# Side-chain swaps in a minibinder against an AraC effector-binding domain

The binder covers a surface of helices, strands and loops on an AraC effector-binding domain-containing protein from Bacillales. Aromatic and aliphatic side chains lie alongside serines and several charged groups in this patch. All structures and binding effects described here are computed, and none has been measured.

Target sequence: MNKRINKVFQVVGKKNKGLYSNLASEVPINAQGFMSRIDEIKNHLGVEVSLFEPKKGEDHKEGHYYVGVLVKGKMDEVPAGMEYIEISGEFVSTRGSMTVVSDLYTSLQKWSKEHGYHPTQESYFIEMYHPVEEGEEVEIYIPINSCIDNVTSKESQLVT

Starting 64-residue binder: MSEEEFRERVAELLRILYENPGDDDALRELLDLIAENPDEAFPEIIAVIRFLYRRRREEEEEER

Computed backbone of the complex, before any changes:
């Protein structure tokens, strides 16, 4: 369930800035407005995503975020008011039911600390939303500082 | 409010709203709780609120 992964996200979305105390009210409205225009994006994959700037402490009152959709391939032209965003790097990740998203974050953060993975505040939290038969699942990506331990991955591939 | 009390109340309100998405009193209480506790809410609760708002809109469209 919890894992470390290298991944590239290709997203077309709308950038916003808002008070962290207001995001619960603001983000759903902006996400709904964005999704009403999704058919303008020719290469979209139908996977809604959000990108959130980490809150960097009590004095950090406002943050940026994107509401958007995954796309297949780089896009040179995007609809008015939107932008193409490409984020790549190392992440810790998990997926589970939307009804327990707080537990998913807590478990992932604890697991990451136990494994020596260090979150970076220089990128975005990424959430992908998946409709499933009995509701919705969220797939979470927390960016981490680059790990130099790749040299031992050959033995991991031979795990029986 | 402690982090544990916050999470317990949020979980209770979310259960109510999953069963009754049109419960405006529960939604208002949830939004107020999040606004008063932004360090505890971010980003996990934002994802759930976005989902709940979408479900409410879908129900309204079906009624038309």
């Amino acid at each position: 369930m919890n894992k470390r992964i290298n991944k590239v996200f290709q997203v077309v979305g709308k950038k916003n800035k808002g008070l962290y105390s207001n995001l619960a009210s603001e983000v759903p409205i902006n996400a709904q407005g964005f999704m009403s225009r999704i058919d303008e994006i020719k290469n979209h994959l139908g996977v809604e995503v959000s990108l959130f700037e980490p809150k960097k402490g009590e004095d950090h009152k406002e943050g940026h975020y994107y509401v958007g959709v995954l796309v297949k391939g780089k896009m040179d032209e995007v609809p008015a008011g939107m932008e193409y965003i490409e984020i790549s790097g190392e992440f810790v990740s998990t997926r589970g039911s939307m009804t327990v998203v707080s537990d998913l974050y807590t478990s992932l953060q604890k697991w990451s600390k136990e494994h020596g993975y260090h979150p970076t505040q220089e990128s975005y939290f990424i959430e992908m939303y998946h409709p499933v038969e009995e509701g919705e699942e969220v797939e979470i990506y927390i960016p981490i500082n680059s790990c130099i331990d790749n040299v031992t991955s050959k033995e991991s591939q031979l795990v029986t | 409010m402690s982090e544990e009390e916050f999470r317990e109340r949020v979980a209770e309100l979310l259960r109510i709203l999953y069963e009754n998405p049109g419960d405006d009193d529960a939604l208002r209480e949830l939004l107020d709780l999040i606004a008063e506790n932004p360090d505890e809410a971010f980003p996990e609760i934002i994802a759930v609120i976005r989902f709940l708002y979408r479900r409410r809109r879908e129900e309204e469209e079906e009624e038309r």

The binder meets the target mainly through helix 3 and the loop before it, with further contacts from helices 1 and 2. Each design is made from, and compared with, the best one so far, called the reference. Swaps always refer to binder residues.

## 1. D39T+F51L

Binder Asp39, in the loop, forms a salt bridge with target Lys55, while Phe51 in helix 3 lies against target Met98 and Glu136. Once D39T+F51L is made, the binder is predicted to grip the target more loosely than the reference does. Thr39 only grazes Lys55, whereas Leu51 keeps both neighbours. The lost charge pair, the smaller side chain at 51, or both could be responsible.

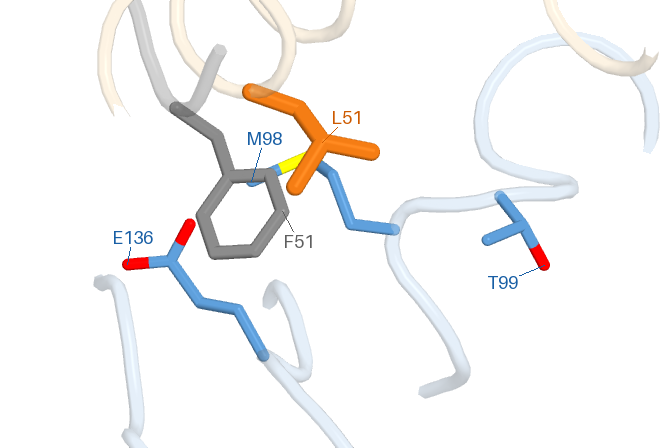
F51L, with the old side chain in gray, the new one in orange, and target Met98, Thr99 and Glu136 in blue. Each close-up shows one of several predicted models, with close polar atoms joined by dashes; only those that persist from model to model count as bonds in the text.

## 2. Y53K

Tyr53 in binder helix 3 rests against target Pro28. Introduced into this binder, Y53K is a predicted setback for binding. Lysine still reaches the proline, but a flexible, charged chain probably covers it less well than a flat aromatic ring.

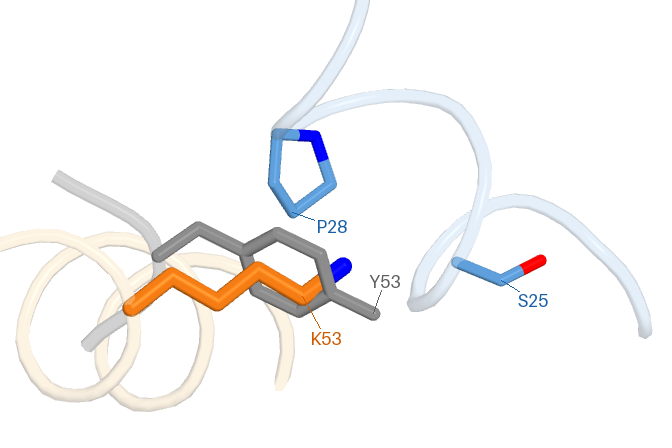
Y53K beside target Ser25 and Pro28.

## 3. I34F+R50Y

Binder Ile34 in helix 2 touches target Ala24. Arg50 in helix 3 contacts target Pro28, Ala31 and Tyr129 and forms a salt bridge with Glu48. When I34F+R50Y is introduced into the reference, modelled binding declines. Both rings keep those neighbours, but a hydrogen bond replaces the salt bridge, and binder Glu44 and Ile46 lose contacts. Removing a positive charge beside an acid plausibly contributes, though neither swap is tested alone.

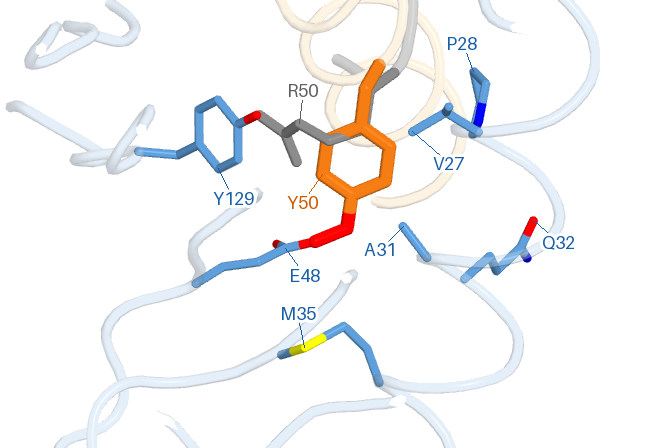
R50Y among target residues including Pro28, Ala31, Glu48 and Tyr129.

## 4. R54K

Arg54 in binder helix 3 forms salt bridges with target Glu48 and Glu136. With R54K made, the binder is expected to hold the target more tightly than the reference does. Lys54 pairs only with Glu136, while binder Phe42 gains contact with target Pro54 and Lys55. The shorter cation may let the binder settle more favorably. This design becomes the reference.

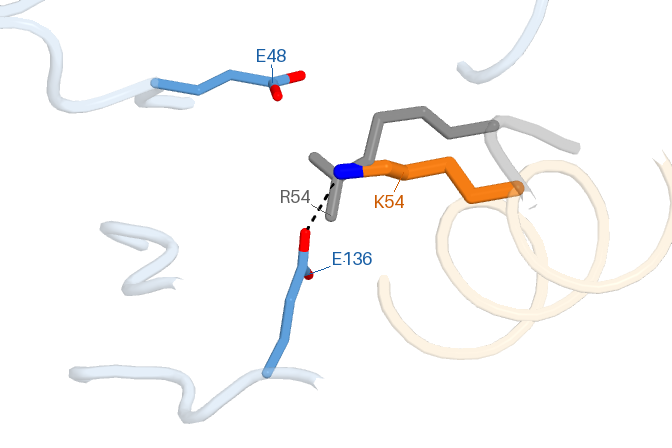
R54K with target Glu48 and Glu136.

## 5. R57K

Arg57, further along binder helix 3, leans on target Gln32. In this binder, R57K is a neutral change for computed binding. Lysine hardly reaches the glutamine, which suggests that this contact contributes little. The reference keeps Arg57.

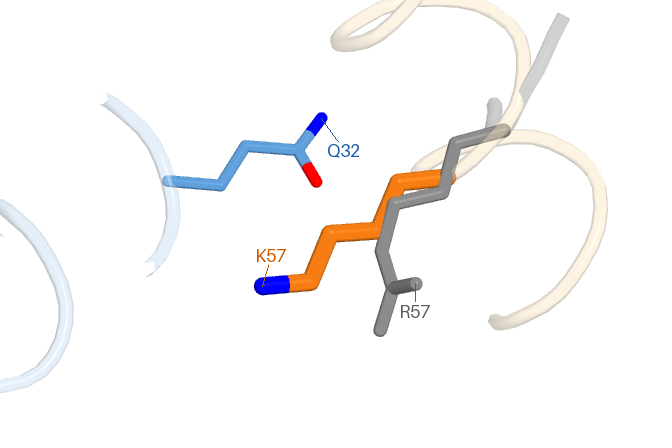
R57K next to target Gln32.

## 6. L31M

Leu31 in binder helix 2 sits against target Ala24. When L31M enters the reference, predicted binding declines sharply. Methionine keeps Ala24 and adds target Ser25, while binder Phe42 loses target Lys55. These small differences do not explain so large a drop, although leucine's branched shape may matter for seating helix 2.

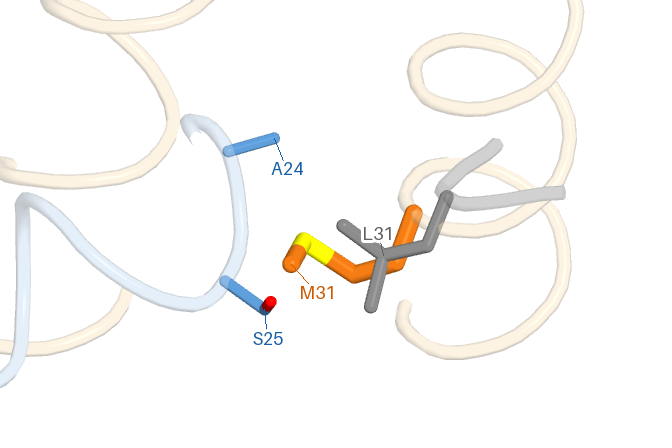
L31M beside target Ala24 and Ser25.

## 7. I34Y+F42W+R57S

Phe42, in the binder's loop, nestles among target Tyr20, Leu23, Phe52, Pro54, Lys55 and Phe125. Binder Ile34 and Arg57 touch target Ala24 and Gln32, respectively. Once I34Y+F42W+R57S is made, the modelled grip is looser than that of the reference.

Tyr34 spreads over more of the target and hydrogen-bonds to the backbone of Tyr20, but Trp42 retains only Phe125, and Ser57 scarcely meets Gln32. Tryptophan may be too large for the site, or Tyr34 may compete for the same space.

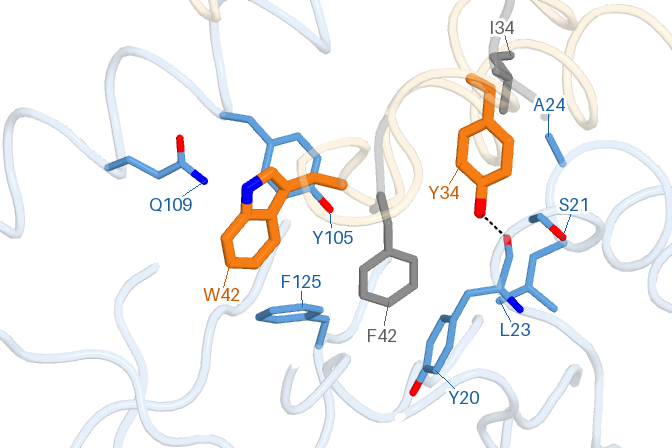
F42W and I34Y with target residues including Tyr20, Leu23, Ala24 and Phe125.

## 8. I46Y

Ile46 in binder helix 3 contacts a nonpolar patch of target Leu23, Ala24, Val27 and Phe52. Introduced here, I46Y is a setback for predicted binding. Tyrosine misses Val27, and binder Phe42 loses Leu23. A bulky ring with a polar tip probably fits this patch poorly and disturbs its neighbour.

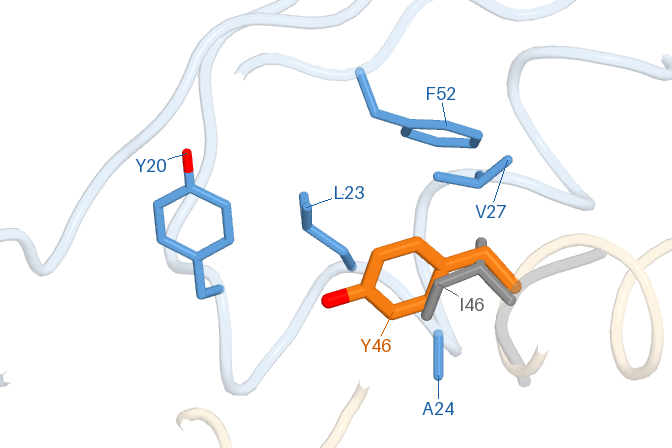
I46Y among target Tyr20, Leu23, Ala24, Val27 and Phe52.

## 9. L31A

This swap shortens binder Leu31, which touches target Ala24 from helix 2. When L31A is introduced, computed binding falls steeply. Alanine makes no lasting contact with the target. Since the longer methionine also fares badly, the position seems to need leucine's particular shape, perhaps for the binder's own packing as well as the interface.

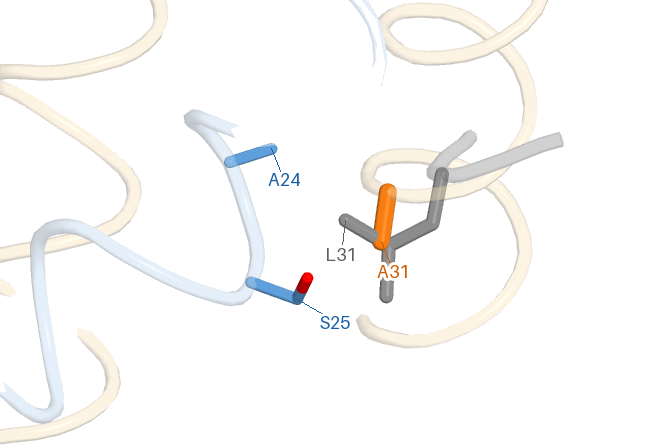
L31A near target Ala24 and Ser25.

## 10. F42V+I46V

Binder Phe42 occupies the site lined by target Tyr20, Leu23, Phe52 and Phe125, and Ile46 covers the adjoining nonpolar patch. Once F42V+I46V is made, the binder is predicted to grip far more loosely than the reference does. Val42 has no persistent partner, whereas Val46 gives up only target Ala24. The vacated aromatic site is the likelier cause, though the swaps are not separated.

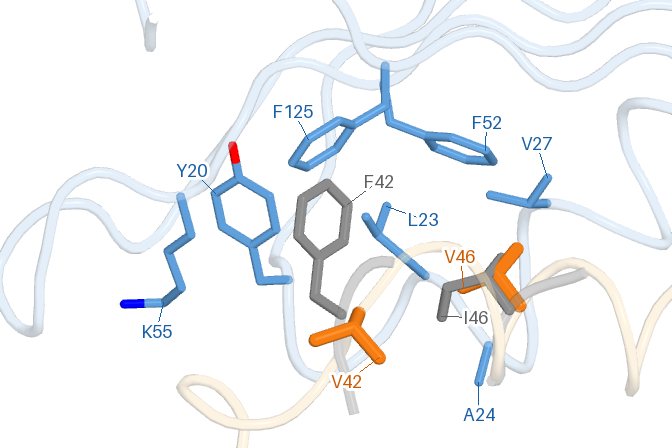
F42V and I46V with target residues including Tyr20, Leu23, Val27, Phe52 and Phe125.

## 11. I46F+K54N

In binder helix 3, Ile46 meets target Leu23, Ala24, Val27 and Phe52, and Lys54 pairs with target Glu136. In this binder, I46F+K54N is a setback for modelled binding. The binder shifts on the target, with Phe46 keeping Phe52 but otherwise facing target Tyr105, Phe125 and Glu127. Asn54 offers Glu136 a hydrogen bond in place of the salt bridge. Both the added bulk and the lost charge may contribute.

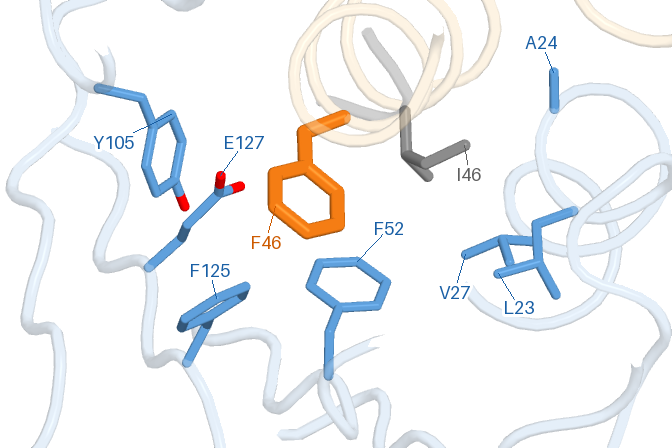
I46F amid target residues including Leu23, Phe52, Tyr105, Phe125 and Glu127.

## 12. E44S+A47V+Y53A

Along binder helix 3, Glu44 contacts target Ser102 and Tyr105, Ala47 skims target Met98, Val101, Glu127 and Tyr129, and Tyr53 covers target Pro28. When E44S+A47V+Y53A is introduced, predicted binding declines greatly. Ser44 touches Val101 and Tyr105, Val47 presses against Met98 and Glu127, and Ala53 loses hold of the target. Uncovering the proline is a plausible cost, consistent with Y53K, but the other swaps may add to it.

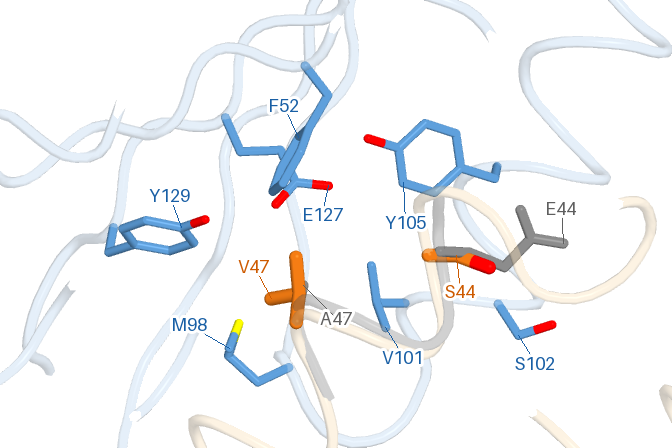
A47V and E44S with target residues including Met98, Val101, Ser102, Tyr105 and Glu127.

## 13. A35R

Ala35 in binder helix 2 only brushes target Ser21. Once A35R is made, the binder is expected to grip more tightly than the reference does. Arginine makes firmer contact with the serine, probably because its long chain spans a gap that a methyl group cannot. A35R joins R54K in the reference.

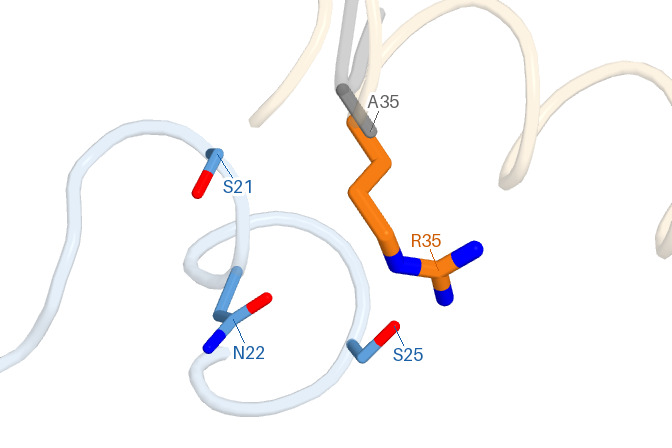
A35R beside target Ser21, Asn22 and Ser25.

## 14. R35W+I45K+F51N

Binder Arg35 touches target Ser21. In helix 3, Ile45 grazes target Ser102, and Phe51 lies against target Met98, Gly135 and Glu136. Introduced together, R35W+I45K+F51N is a major setback for predicted binding. The binder cannot be placed reliably, so its new contacts are unknown. Making two hydrophobic positions polar might disrupt the fold or the interface, and tryptophan's bulk could also interfere.

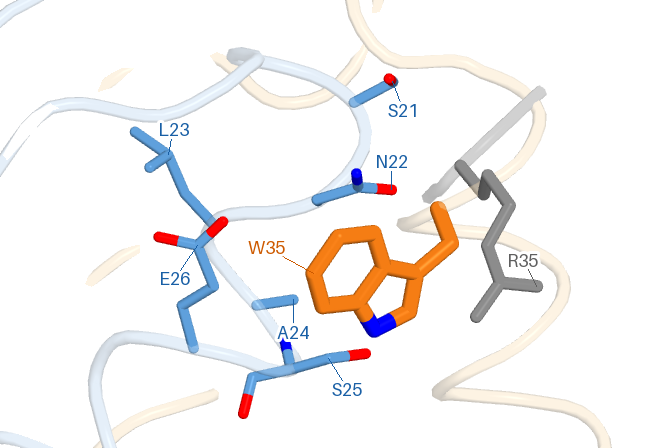
R35W, overlaid on the reference's pose, near target Ser21 through Glu26.

## 15. Y18F+F51Y

Tyr18 in binder helix 1 touches target Thr99, and binder Phe51 contacts target Met98, Gly135 and Glu136. When Y18F+F51Y is introduced into the reference, computed binding improves. Phe18 keeps Thr99, and Tyr51 keeps Met98 and Glu136. Both positions stay aromatic, one shedding a hydroxyl and the other gaining one, but the contacts do not explain the gain. Both swaps are carried forward.

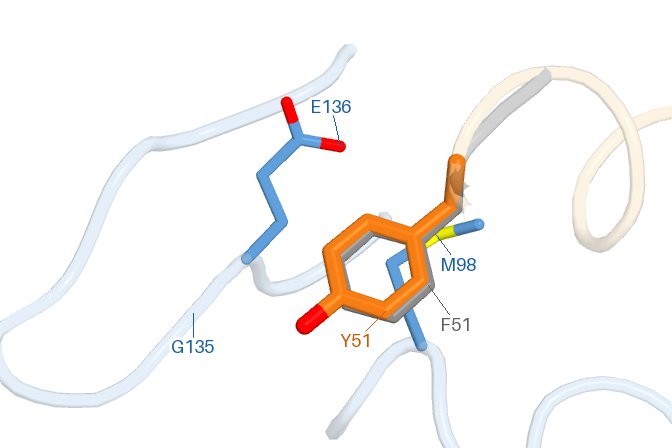
F51Y with target Met98, Gly135 and Glu136.

## 16. E44F+R57G

In binder helix 3, Glu44 lies against target Val101, Ser102 and Tyr105, and Arg57 now hydrogen-bonds to target Gln32. Once E44F+R57G is made, the binder is predicted to grip about as tightly as the reference does. Phe44 keeps the same neighbours, and Gly57 lets go of Gln32. Elsewhere, binder Ile49 and Arg50 gain target Pro28, while binder Leu31 and Ile46 lose target Ala24. Gains and losses may cancel, and the reference is unchanged.

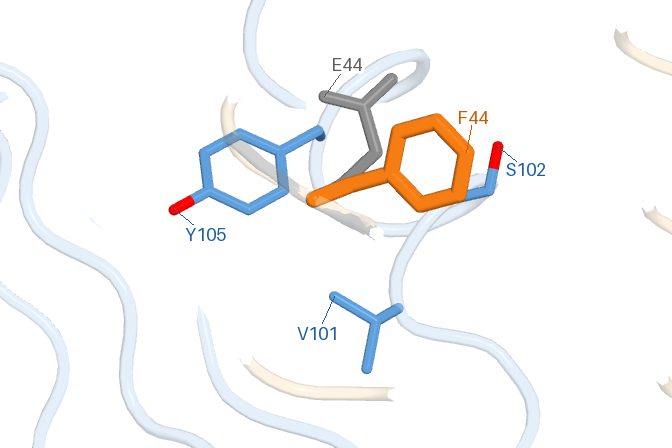
E44F beside target Val101, Ser102 and Tyr105.

## 17. E44D+I46V+I49V

These swaps each shorten a helix 3 side chain by one carbon. Binder Glu44 contacts target Val101, Ser102 and Tyr105, Ile46 covers target Leu23, Ala24, Val27 and Phe52, and binder Ile49 also touches Ala24. In this binder, E44D+I46V+I49V is a predicted improvement for binding.

Asp44 leaves Val101 but hydrogen-bonds to Ser102, Val46 keeps Leu23 and Ala24, and Val49 keeps Ala24. The new hydrogen bond or an easier fit of the helix may help, though no swap can be credited alone. All three are kept.

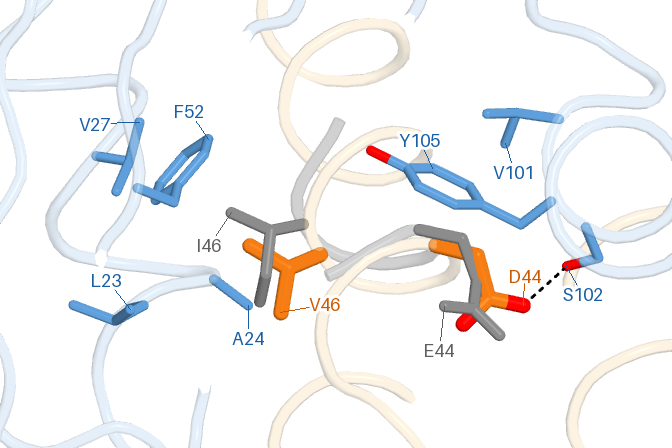
E44D and I46V with target residues including Leu23, Ala24, Ser102 and Tyr105.

## What the target wants from a binder

Design 17 is the best overall, carrying Y18F+A35R+E44D+I46V+I49V+F51Y+R54K. Its predicted binding is far better than that of the starting binder, and its interface is modelled with confidence.

Final sequence: MSEEEFRERVAELLRILFENPGDDDALRELLDLIRENPDEAFPDIVAVVRYLYKRRREEEEEER

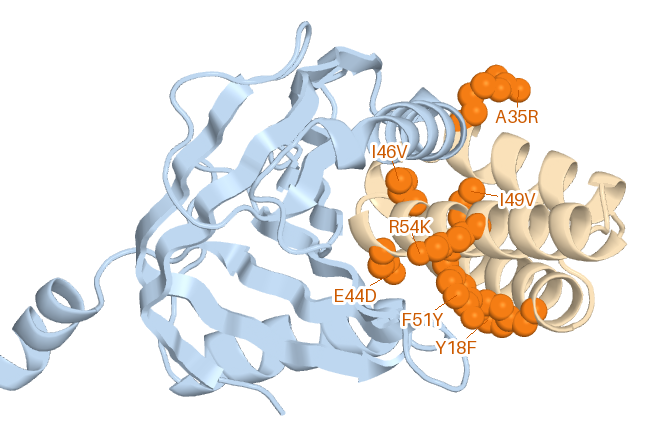
The final complex, with the target in pale blue, the binder in pale orange and side chains that differ from the start as orange spheres.

The predictions favor closely fitted nonpolar side chains on the binder: leucine at 31 against target Ala24, phenylalanine at 42 among the target's aromatic rings, and a compact, branched valine or isoleucine at 46. They also favor tyrosine at 53 over target Pro28 and, on evidence from combined swaps, an aromatic ring at 51 beside target Met98.

Around these, the favored design matches polar partners. Binder Arg50 and Lys54 face the acidic patch of target Glu48 and Glu136, Asp39 pairs with target Lys55, and Asp44 hydrogen-bonds to target Ser102. Arginine is preferred to alanine at 35, while position 57 appears tolerant.

The predictions argue against methionine or alanine at 31, aromatic bulk at 46 and loss of the ring at 53. Less directly, since those swaps come only in combinations, they also disfavor resizing Phe42 or removing the charges at binder positions 39, 50 and 54.